Mutating a nanobody against a hymenopteran glutathione transferase

The starting design is a 113-residue nanobody modelled against a glutathione transferase from Hymenoptera. All structures and binding effects here are predicted by computation, and none is measured.

Target: MSSYKLTYFAIAGLAEPIRFLLSYGGIDYEDNRVPHENWPAIKPQTPFGQVPILEVDGKTLYQSNAIVRFLAYKLKLFGSSESEHFEVDAHVETIGDLRSLLFTWNWAETPENKIAKEAEIRKKAAFYLGKLEASVKENGGYFVGGKLSAADIVFAGFNYVFSYILGNEFLADYPNLKNLVEKVNALPGIKSHIDKRPKTLC

Starting nanobody: DVQLVESGGGLVQPGGSLRLSCAASESDFSLYNMAWYRQGPGEQRELVAVILFDGRTGYADSVKGRFTISRDNAKNMVYLLMSNLRPEDTAVYYCNRALARPWGQGTQVTVSS

Computed backbone of the complex, before any changes:
């Protein structure tokens, strides 16, 4: 039995899609939630001074999307053809672009830049969500191939932090995305994880 | 399930002052960034002030030095103290979490002689 240990801050954040994938696959893992005051001691032990990291049998995997791809391949969630593989990967990257946009605006910008960029960020977020909505609608309720893939799980995994940044009703205008998140959250492994996870800010 | 209720608007003369209030009903209010937006006649809604969960504040250039945002986490309140008001500050003012939807009814501020 392989040994899995996920290390991240004590929030959902970038790690929640990884937790969703591990839970979906029924993979038993240590969910190592590091309090921020402990981070300076842990940071030098990470490959690039960053989390999340996933240790698999003592080997340290890094980069959140690379970890997603590793798990997607392992769990057969990476498409059933070369074309579907591309579409799953492209959707994961596009969801990552939306995530990066929101994280930068929310945590990296000064209060002054938050104000200066707010209208632009709001317009860009709506653009991404609109395109993602259309994709789910056109593909039978999933992003790719009319069936569950890592892209669906990643989007649903980010729902917690997106709700924090954009508000709890951010999917009100996107019924197909809303239904997708509900379907993914209802999957037995993921539902169990959601029921047991700590309540955190984001 | 968050409800945000704005109040404190009214008619005021140029150079006057008003204090807007925003009552929130959400748990964990102290952990959110909060903002005031405004929408003037025929204009797009704009962000005029933010207060972060850690207390840092920011202001649009058009109101800097005249407006002060503050929060009272014990009462789940956000305030906007508006001083030296100008006719161009006439707008409906909305309180919300930054980027968040939906919007409340807002509170009307009219600056007119």
């Amino acid at each position: 039995m392989s040994s899995y240990k996920l290390t991240y801050f004590a929030i959902a954040g970038l790690a929640e899609p990884i937790r969703f994938l591990l839970s979906y696959g029924g993979i038993d893992y240590e969910d190592n939630r590091v309090p921020h005051e402990n981070w300076p001691a842990i940071k030098p032990q990470t490959p690039f001074g960053q989390v999340p990291i996933l240790e698999v049998d003592g080997k340290t995997l890094y980069q959140s999307n690379a970890i997603v791809r590793f798990l997607a391949y392992k769990l057969k969630l990476f498409g059933s053809s070369e074309s579907e593989h591309f579409e799953v990967d492209a959707h994961v990257e596009t969801i990552g672009d939306l995530r990066s946009l929101l994280f930068t605006w929310n945590w990296a910008e000064t209060p002054e830049n938050k104000i200066a960029k707010e209208a632009e960020i709001r317009k860009k977020a709506a653009f991404y969500l609109g395109k993602l909505e259309a994709s789910v609608k056109e593909n039978g309720g999933y992003f790719v191939g009319g069936k569950l893939s890592a892209a669906d799980i990643v989007f649903a995994g980010f729902n917690y932090v997106f709700s924090y940044i954009l508000g709890n009703e951010f999917l009100a205008d996107y019924p197909n995305l809303k239904n997708l998140v509900e379907k993914v959250n209802a999957l037995p492994g993921i539902k169990s994880h959601i029921d047991k996870r700590p309540k955190t800010l984001c | 399930d968050v409800q945000l209720v704005e109040s404190g608007g009214g008619l005021v003369q140029p150079g006057g002052s008003l204090r807007l209030s925003c009552a929130a009903s959400e748990s964990d209010f102290s952990l959110y960034n909060m903002a005031w937006y405004r929408q003037g006649p025929g204009e797009q809604r704009e962000l005029v002030a933010v207060i972060l969960f850690d207390g840092r504040t920011g202001y649009a250039d058009s109101v800097k030095g005249r407006f002060t945002i503050s929060r009272d986490n014990a009462k789940n309140m956000v305030y906007l103290l508006m001083s030296n008001l100008r006719p161009e500050d006439t707008a409906v003012y909305y309180c919300n979490r930054a980027l968040a939807r939906p919007w409340g009814q807002g509170t009307q501020v009219t600056v007119s002689s």

Residues are numbered sequentially along each chain, not by an antibody scheme. The nanobody's CDR3 loop sets Leu99 among the target's helical residues Trp105, Glu118, Ile121, Arg122 and Leu166, while Arg101 forms a salt bridge with target Asp173. CDR2 and framework residues cover the target's helix from Pro111 to Glu118, and CDR1 meets its Tyr164 and Leu201.

Each candidate carries nanobody mutations made on the incumbent, the best design so far, and is compared with it.

1. With p.Arg97Leu and p.Pro102Phe in CDR3, the nanobody is predicted to bind much more weakly. Arg97 hydrogen-bonds to the backbone of target Ser163, which leucine's side chain cannot do, and Pro102 rests on target Glu169. The candidate has no reliable pose, and either mutation could be responsible.

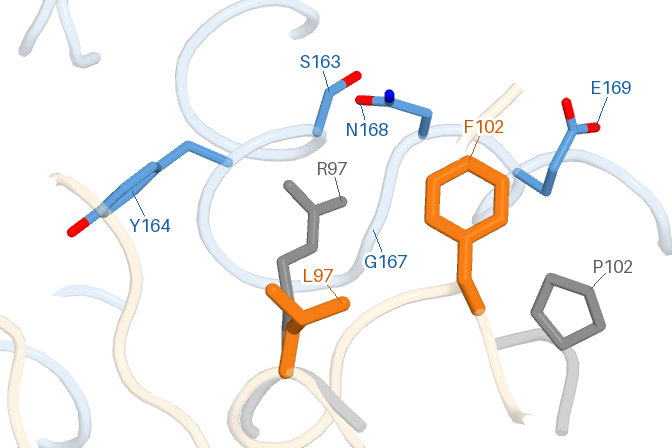
Mutations p.Arg97Leu and p.Pro102Phe overlaid on the earlier pose near target Ser163 and Glu169, with old side chains gray, new ones orange and target residues blue. In every panel, a dashed line is a polar contact in that particular model; the text counts only contacts that most of the models share.

2. The CDR3 mutation p.Leu99Phe is expected to give a much weaker binder. Leu99 is surrounded by target side chains, and its backbone hydrogen-bonds to target Arg122. A larger, rigid ring may not fit as this loop presents it, though the pose is too uncertain to tell.

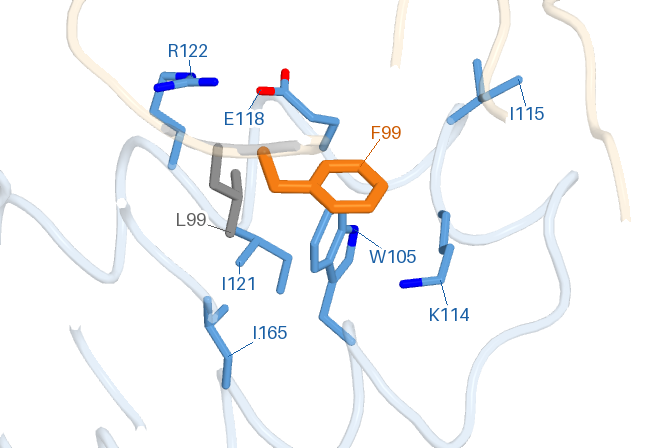
Mutation p.Leu99Phe overlaid on the earlier pose, among target Trp105, Glu118, Ile121 and Arg122.

3. Combining p.Leu52Ala and p.Arg56Gly in CDR2 is predicted to weaken binding greatly. Leu52 lies against target Pro111 and Lys114, whereas Arg56 only grazes Pro111. Lost nonpolar packing or a floppier loop could be the cause, but no dependable pose emerges.

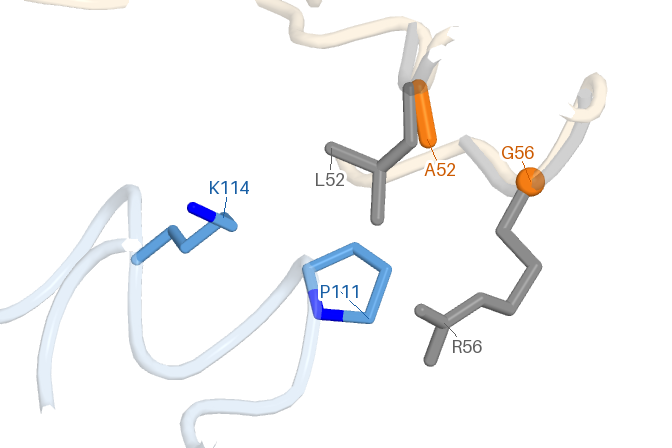
Mutations p.Leu52Ala and p.Arg56Gly overlaid on the earlier pose beside target Pro111 and Lys114.

4. On its own, p.Arg97Pro in CDR3 is expected to make a far weaker binder. Proline cannot donate arginine's hydrogen bond to target Ser163, and it also restricts the backbone. The placement is uncertain, but losing that bond is a plausible link with the first candidate.

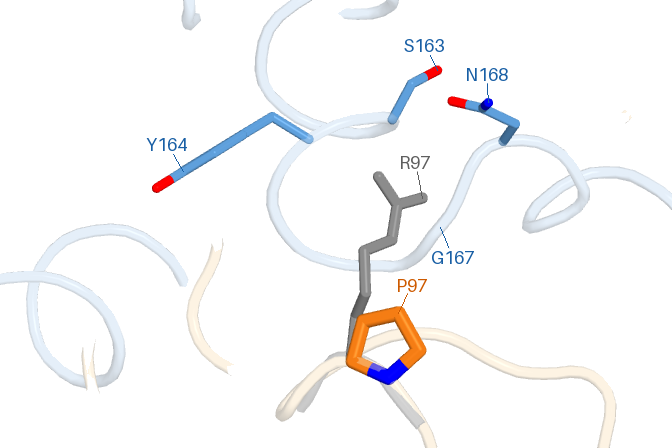
Mutation p.Arg97Pro overlaid on the earlier pose near target Ser163 and Tyr164.

5. The candidate with p.Arg56Phe in CDR2 is predicted to bind far more weakly. It has no trustworthy pose, and Arg56's faint contact with target Pro111 does not explain so large an effect.

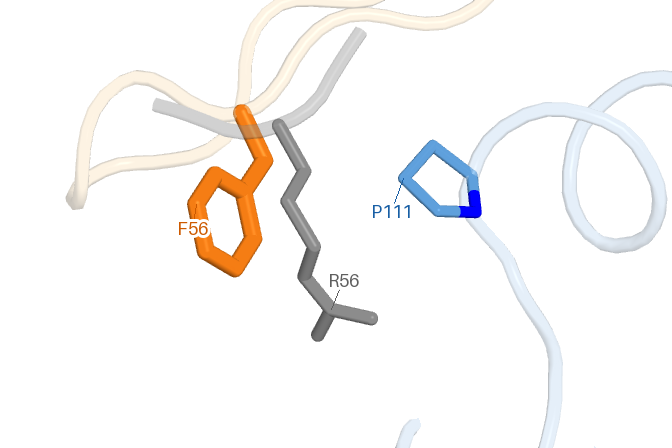
Mutation p.Arg56Phe beside target Pro111.

6. With p.Leu31Ile in CDR1, the nanobody is predicted to bind more tightly, and it becomes the incumbent. Isoleucine keeps leucine's packing against target Leu201, and its backbone gains a hydrogen bond to target Tyr164. The differently shaped side chain may settle the loop where that bond can form.

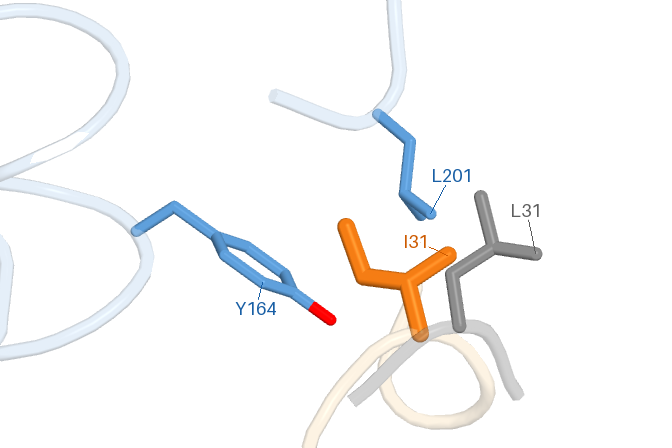
Mutation p.Leu31Ile with target Tyr164 and Leu201.

7. Together, p.Ile31Tyr in CDR1, p.Leu52Asn in CDR2 and p.Leu99Phe in CDR3 are expected to yield a much weaker binder. All replace aliphatic side chains that pack against the target, and no convincing pose results. Phe99 has already fared poorly alone, but the effects cannot be separated here.

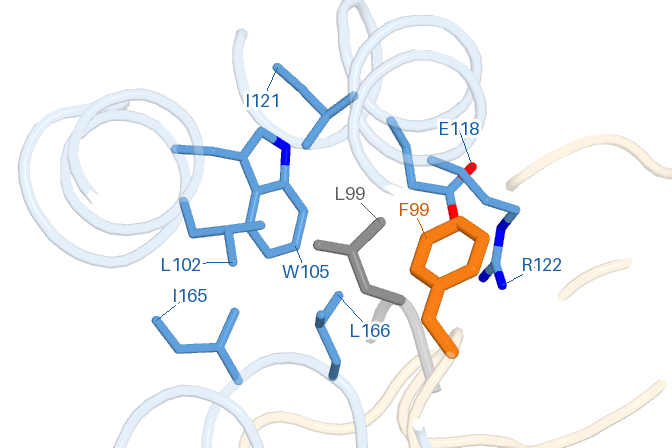
Mutation p.Leu99Phe overlaid on the earlier pose near target Trp105, Ile121 and Leu166.

8. Pairing p.Ile31Tyr with p.Asn33Ile in CDR1 is expected to give a stronger binder, and both carry forward. Tyr31 preserves the backbone bond to target Tyr164 and the packing on target Leu201. Position 33 trades a hydrogen bond to target Asn106 for packing against target Lys114, whose long hydrocarbon stem can suit a nonpolar neighbor. Neither mutation can be credited alone.

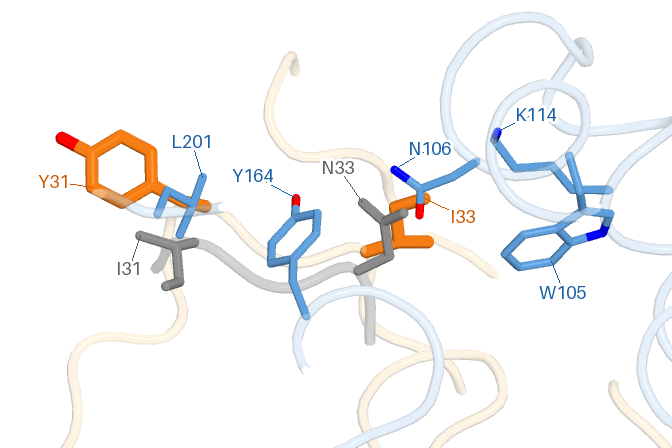
Mutations p.Ile31Tyr and p.Asn33Ile with target Asn106, Lys114, Tyr164 and Leu201.

9. A candidate bearing p.Tyr59Met in CDR2 and p.Leu99Phe and p.Ala100Asn in CDR3 is predicted to bind much more weakly. Tyr59 only brushes target Ile115, and Ala100 sits lightly by target Arg122, Leu166 and Gly167. Disturbing the well-packed Leu99 is a likely cause, although the pose is unresolved.

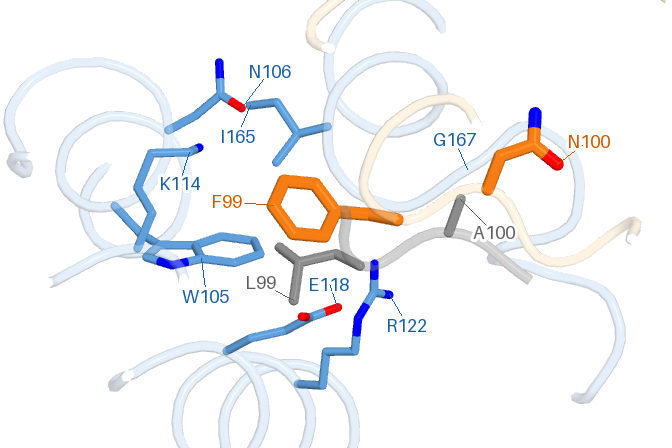
Mutations p.Leu99Phe and p.Ala100Asn near target Trp105, Glu118, Arg122 and Gly167.

10. Adding p.Ser30Glu in CDR1 and p.Leu52Asn in CDR2 is expected to produce a far weaker binder. Position 30 has no lasting target contact before or after. Asn52 hydrogen-bonds to target Lys114 but gives up leucine's packing on Lys114 and Pro111. Elsewhere, the nanobody's Arg56 settles against Pro111, and its Arg97 loses a bond that the incumbent makes to the backbone of target Tyr164. The new polar contact seems a poor trade, though Glu30 may also contribute.

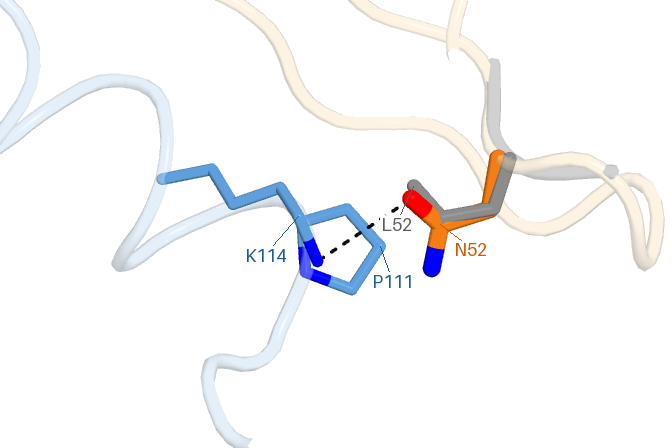
Mutation p.Leu52Asn beside target Pro111 and Lys114.

11. Made alone on the current incumbent, p.Leu99Phe in CDR3 is predicted to bind far more weakly. Leucine's packing and its backbone bond to target Arg122 give way to an uncertain pose. The altered CDR1 is apparently not enough to accommodate the ring.

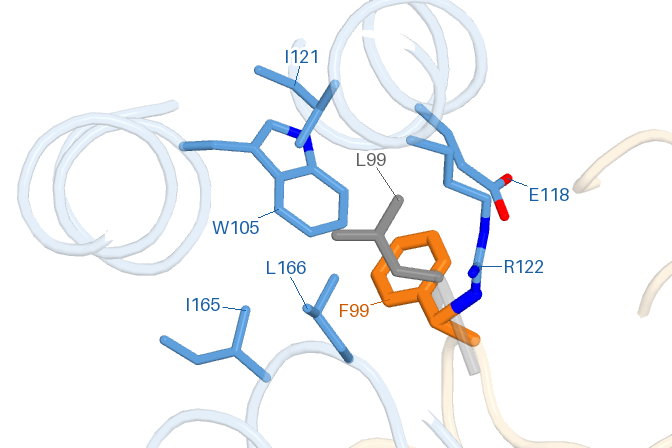
Mutation p.Leu99Phe among target Trp105, Glu118, Ile121, Arg122 and Leu166.

12. With p.Arg56Ser in CDR2 and p.Ala98Pro and p.Leu99Phe in CDR3, the nanobody is predicted to bind more tightly, and this becomes the incumbent. Ser56 skims target Pro111 as arginine did, and Pro98 keeps alanine's contact with target Trp105. Phe99 packs against target Trp105, Glu118, Ile121 and Leu166 and adds packing on Arg122, although hydrogen bonds to Arg122 from the backbone at 99 and from framework Tyr37 are lost. The contrast with the previous candidate shows that Phe99 depends on one or both of its partners. Proline may shape the loop so the ring fits, but a role for Ser56 cannot be excluded.

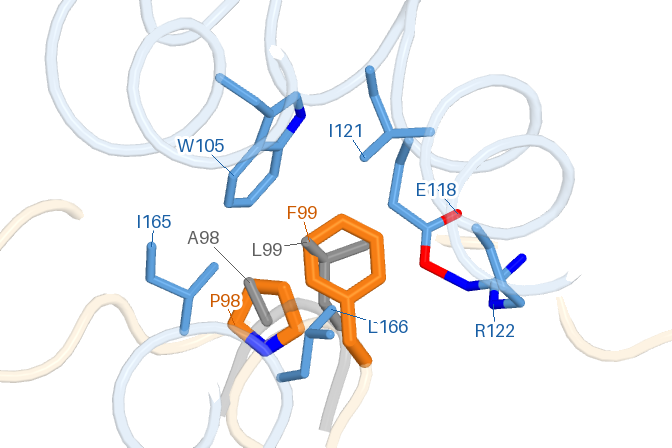
Mutations p.Leu99Phe and p.Ala98Pro with target Trp105, Glu118, Ile121, Arg122 and Leu166.

13. The CDR2 mutation p.Tyr59Leu leaves predicted binding about the same and is not kept. Both side chains make only glancing contact with target Ile115, so the aromatic ring probably adds little.

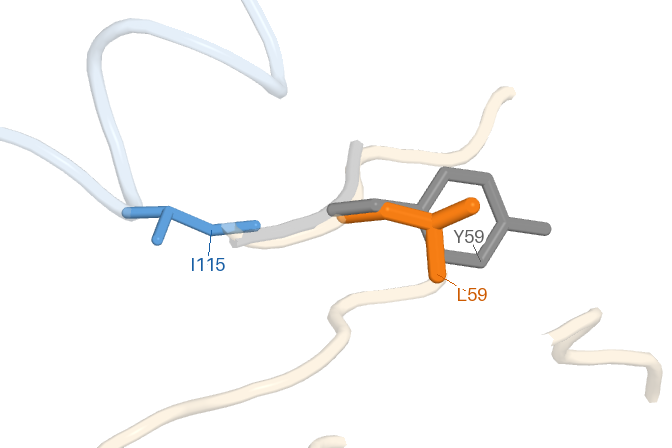
Mutation p.Tyr59Leu beside target Ile115.

14. Introducing p.Gly58Ile in CDR2 with p.Arg97Leu and p.Phe99Met in CDR3 is expected to make a much weaker binder. This adds bulk near target Pro111, Glu112 and Ile115, removes arginine's bonds to the backbone of target Ser163 and Tyr164, and swaps the packed ring for a flexible chain. Any of these could matter, and the pose is unreliable.

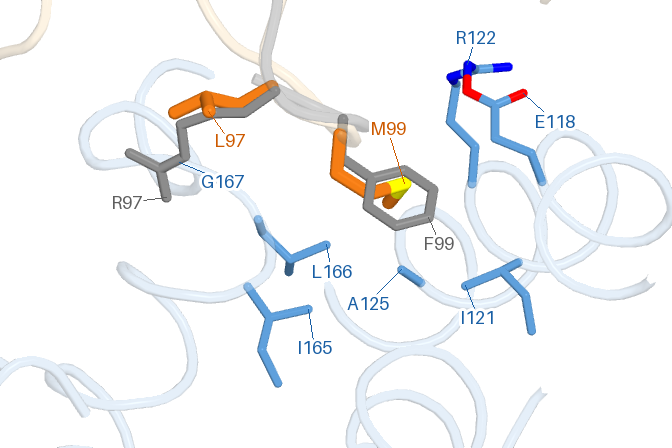
Mutations p.Phe99Met and p.Arg97Leu overlaid on the earlier pose near target Glu118, Ile121, Arg122 and Leu166.

15. The CDR2 pair p.Gly58Gln and p.Tyr59Leu is predicted to bind much more weakly. No clear pose is found, but Leu59 alone is neutral, which points to Gln58. Gly58 lies close to target Pro111, Glu112 and Ile115, where there may be no room for a large side chain.

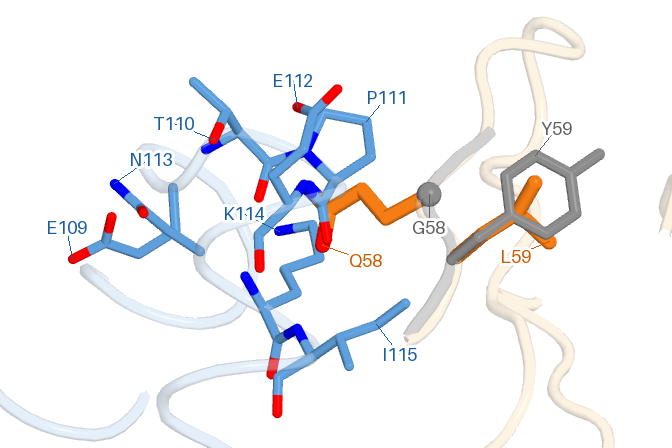
Mutations p.Gly58Gln and p.Tyr59Leu overlaid on the earlier pose near target Pro111, Glu112 and Ile115.

16. With p.Thr57Val in CDR2, the nanobody is expected to bind about as well, so the incumbent stays. Valine resembles threonine in shape and keeps its light touch on target Pro111 and Glu112, suggesting that the hydroxyl is dispensable.

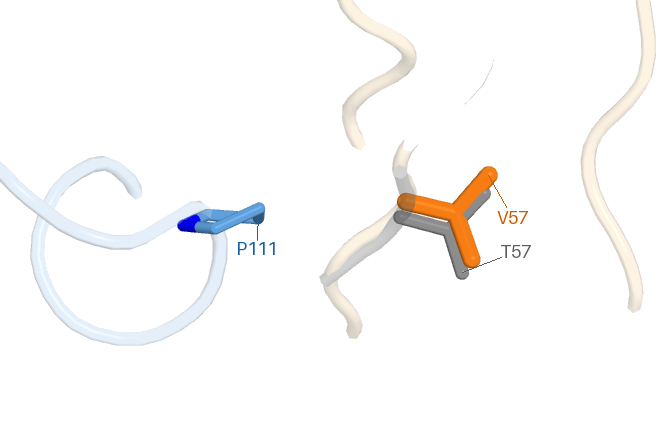
Mutation p.Thr57Val beside target Pro111.

17. The CDR1 mutation p.Asp28Asn leaves predicted binding essentially unchanged and is not adopted. Neither residue stays in contact with the target, which probably explains why removing the charge matters little.

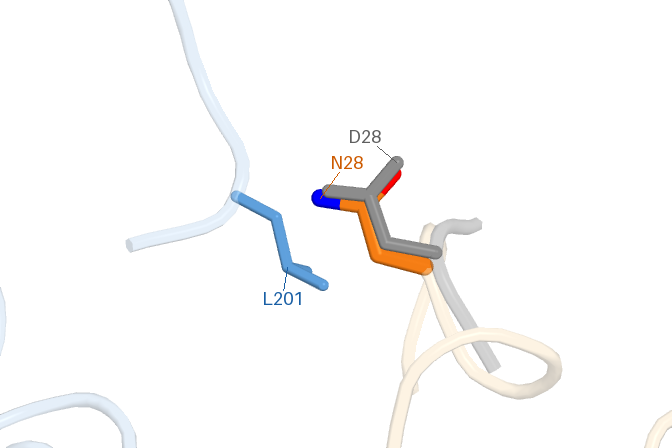
Mutation p.Asp28Asn, with target Leu201 drawn.

The best design is candidate 12, which differs from the start by p.Leu31Tyr, p.Asn33Ile, p.Arg56Ser, p.Ala98Pro and p.Leu99Phe. It is predicted to bind much more tightly than the starting nanobody, with a confidently modelled interface.

Final nanobody: DVQLVESGGGLVQPGGSLRLSCAASESDFSYYIMAWYRQGPGEQRELVAVILFDGSTGYADSVKGRFTISRDNAKNMVYLLMSNLRPEDTAVYYCNRPFARPWGQGTQVTVSS

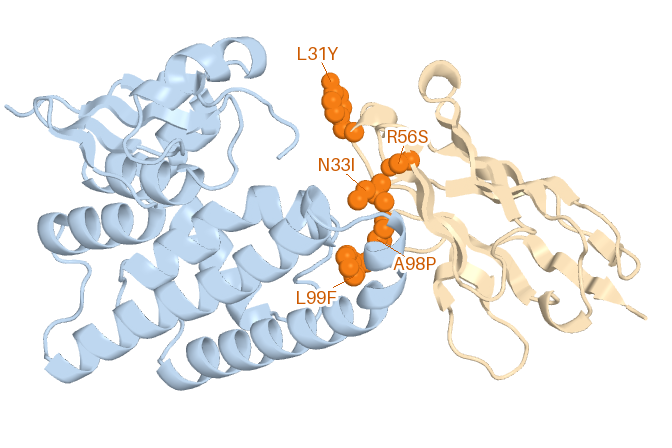
The final complex, with the target pale blue, the nanobody pale orange and side chains that differ from the start as orange spheres.

For this target, the predictions favor nonpolar packing flanked by a few polar anchors. At the center, nanobody position 99 needs a hydrophobic side chain against target Trp105, Glu118, Ile121, Arg122 and Leu166: leucine with the original loop, or phenylalanine accompanied by Pro98 and Ser56. Nearby, they favor keeping Arg97 to donate hydrogen bonds to the target backbone at Ser163 and Tyr164.

Nanobody Leu52 and Ile33 supply nonpolar surface against target Lys114, with Leu52 also covering Pro111. Isoleucine or tyrosine at 31 packs on target Leu201 while its backbone bonds to Tyr164. The nanobody's Tyr32, Tyr37, Leu47, Val50 and the salt-bridging Arg101 complete the interface, but their alternatives are untested.

The predictions argue against phenylalanine at 99 without its partners, phenylalanine at 56 and replacing Arg97. Less certainly, since these come only in combinations, they disfavor small or polar residues at 52 and bulk at 58. Conservative changes at 28 and 57, or leucine at 59, are expected to make little difference.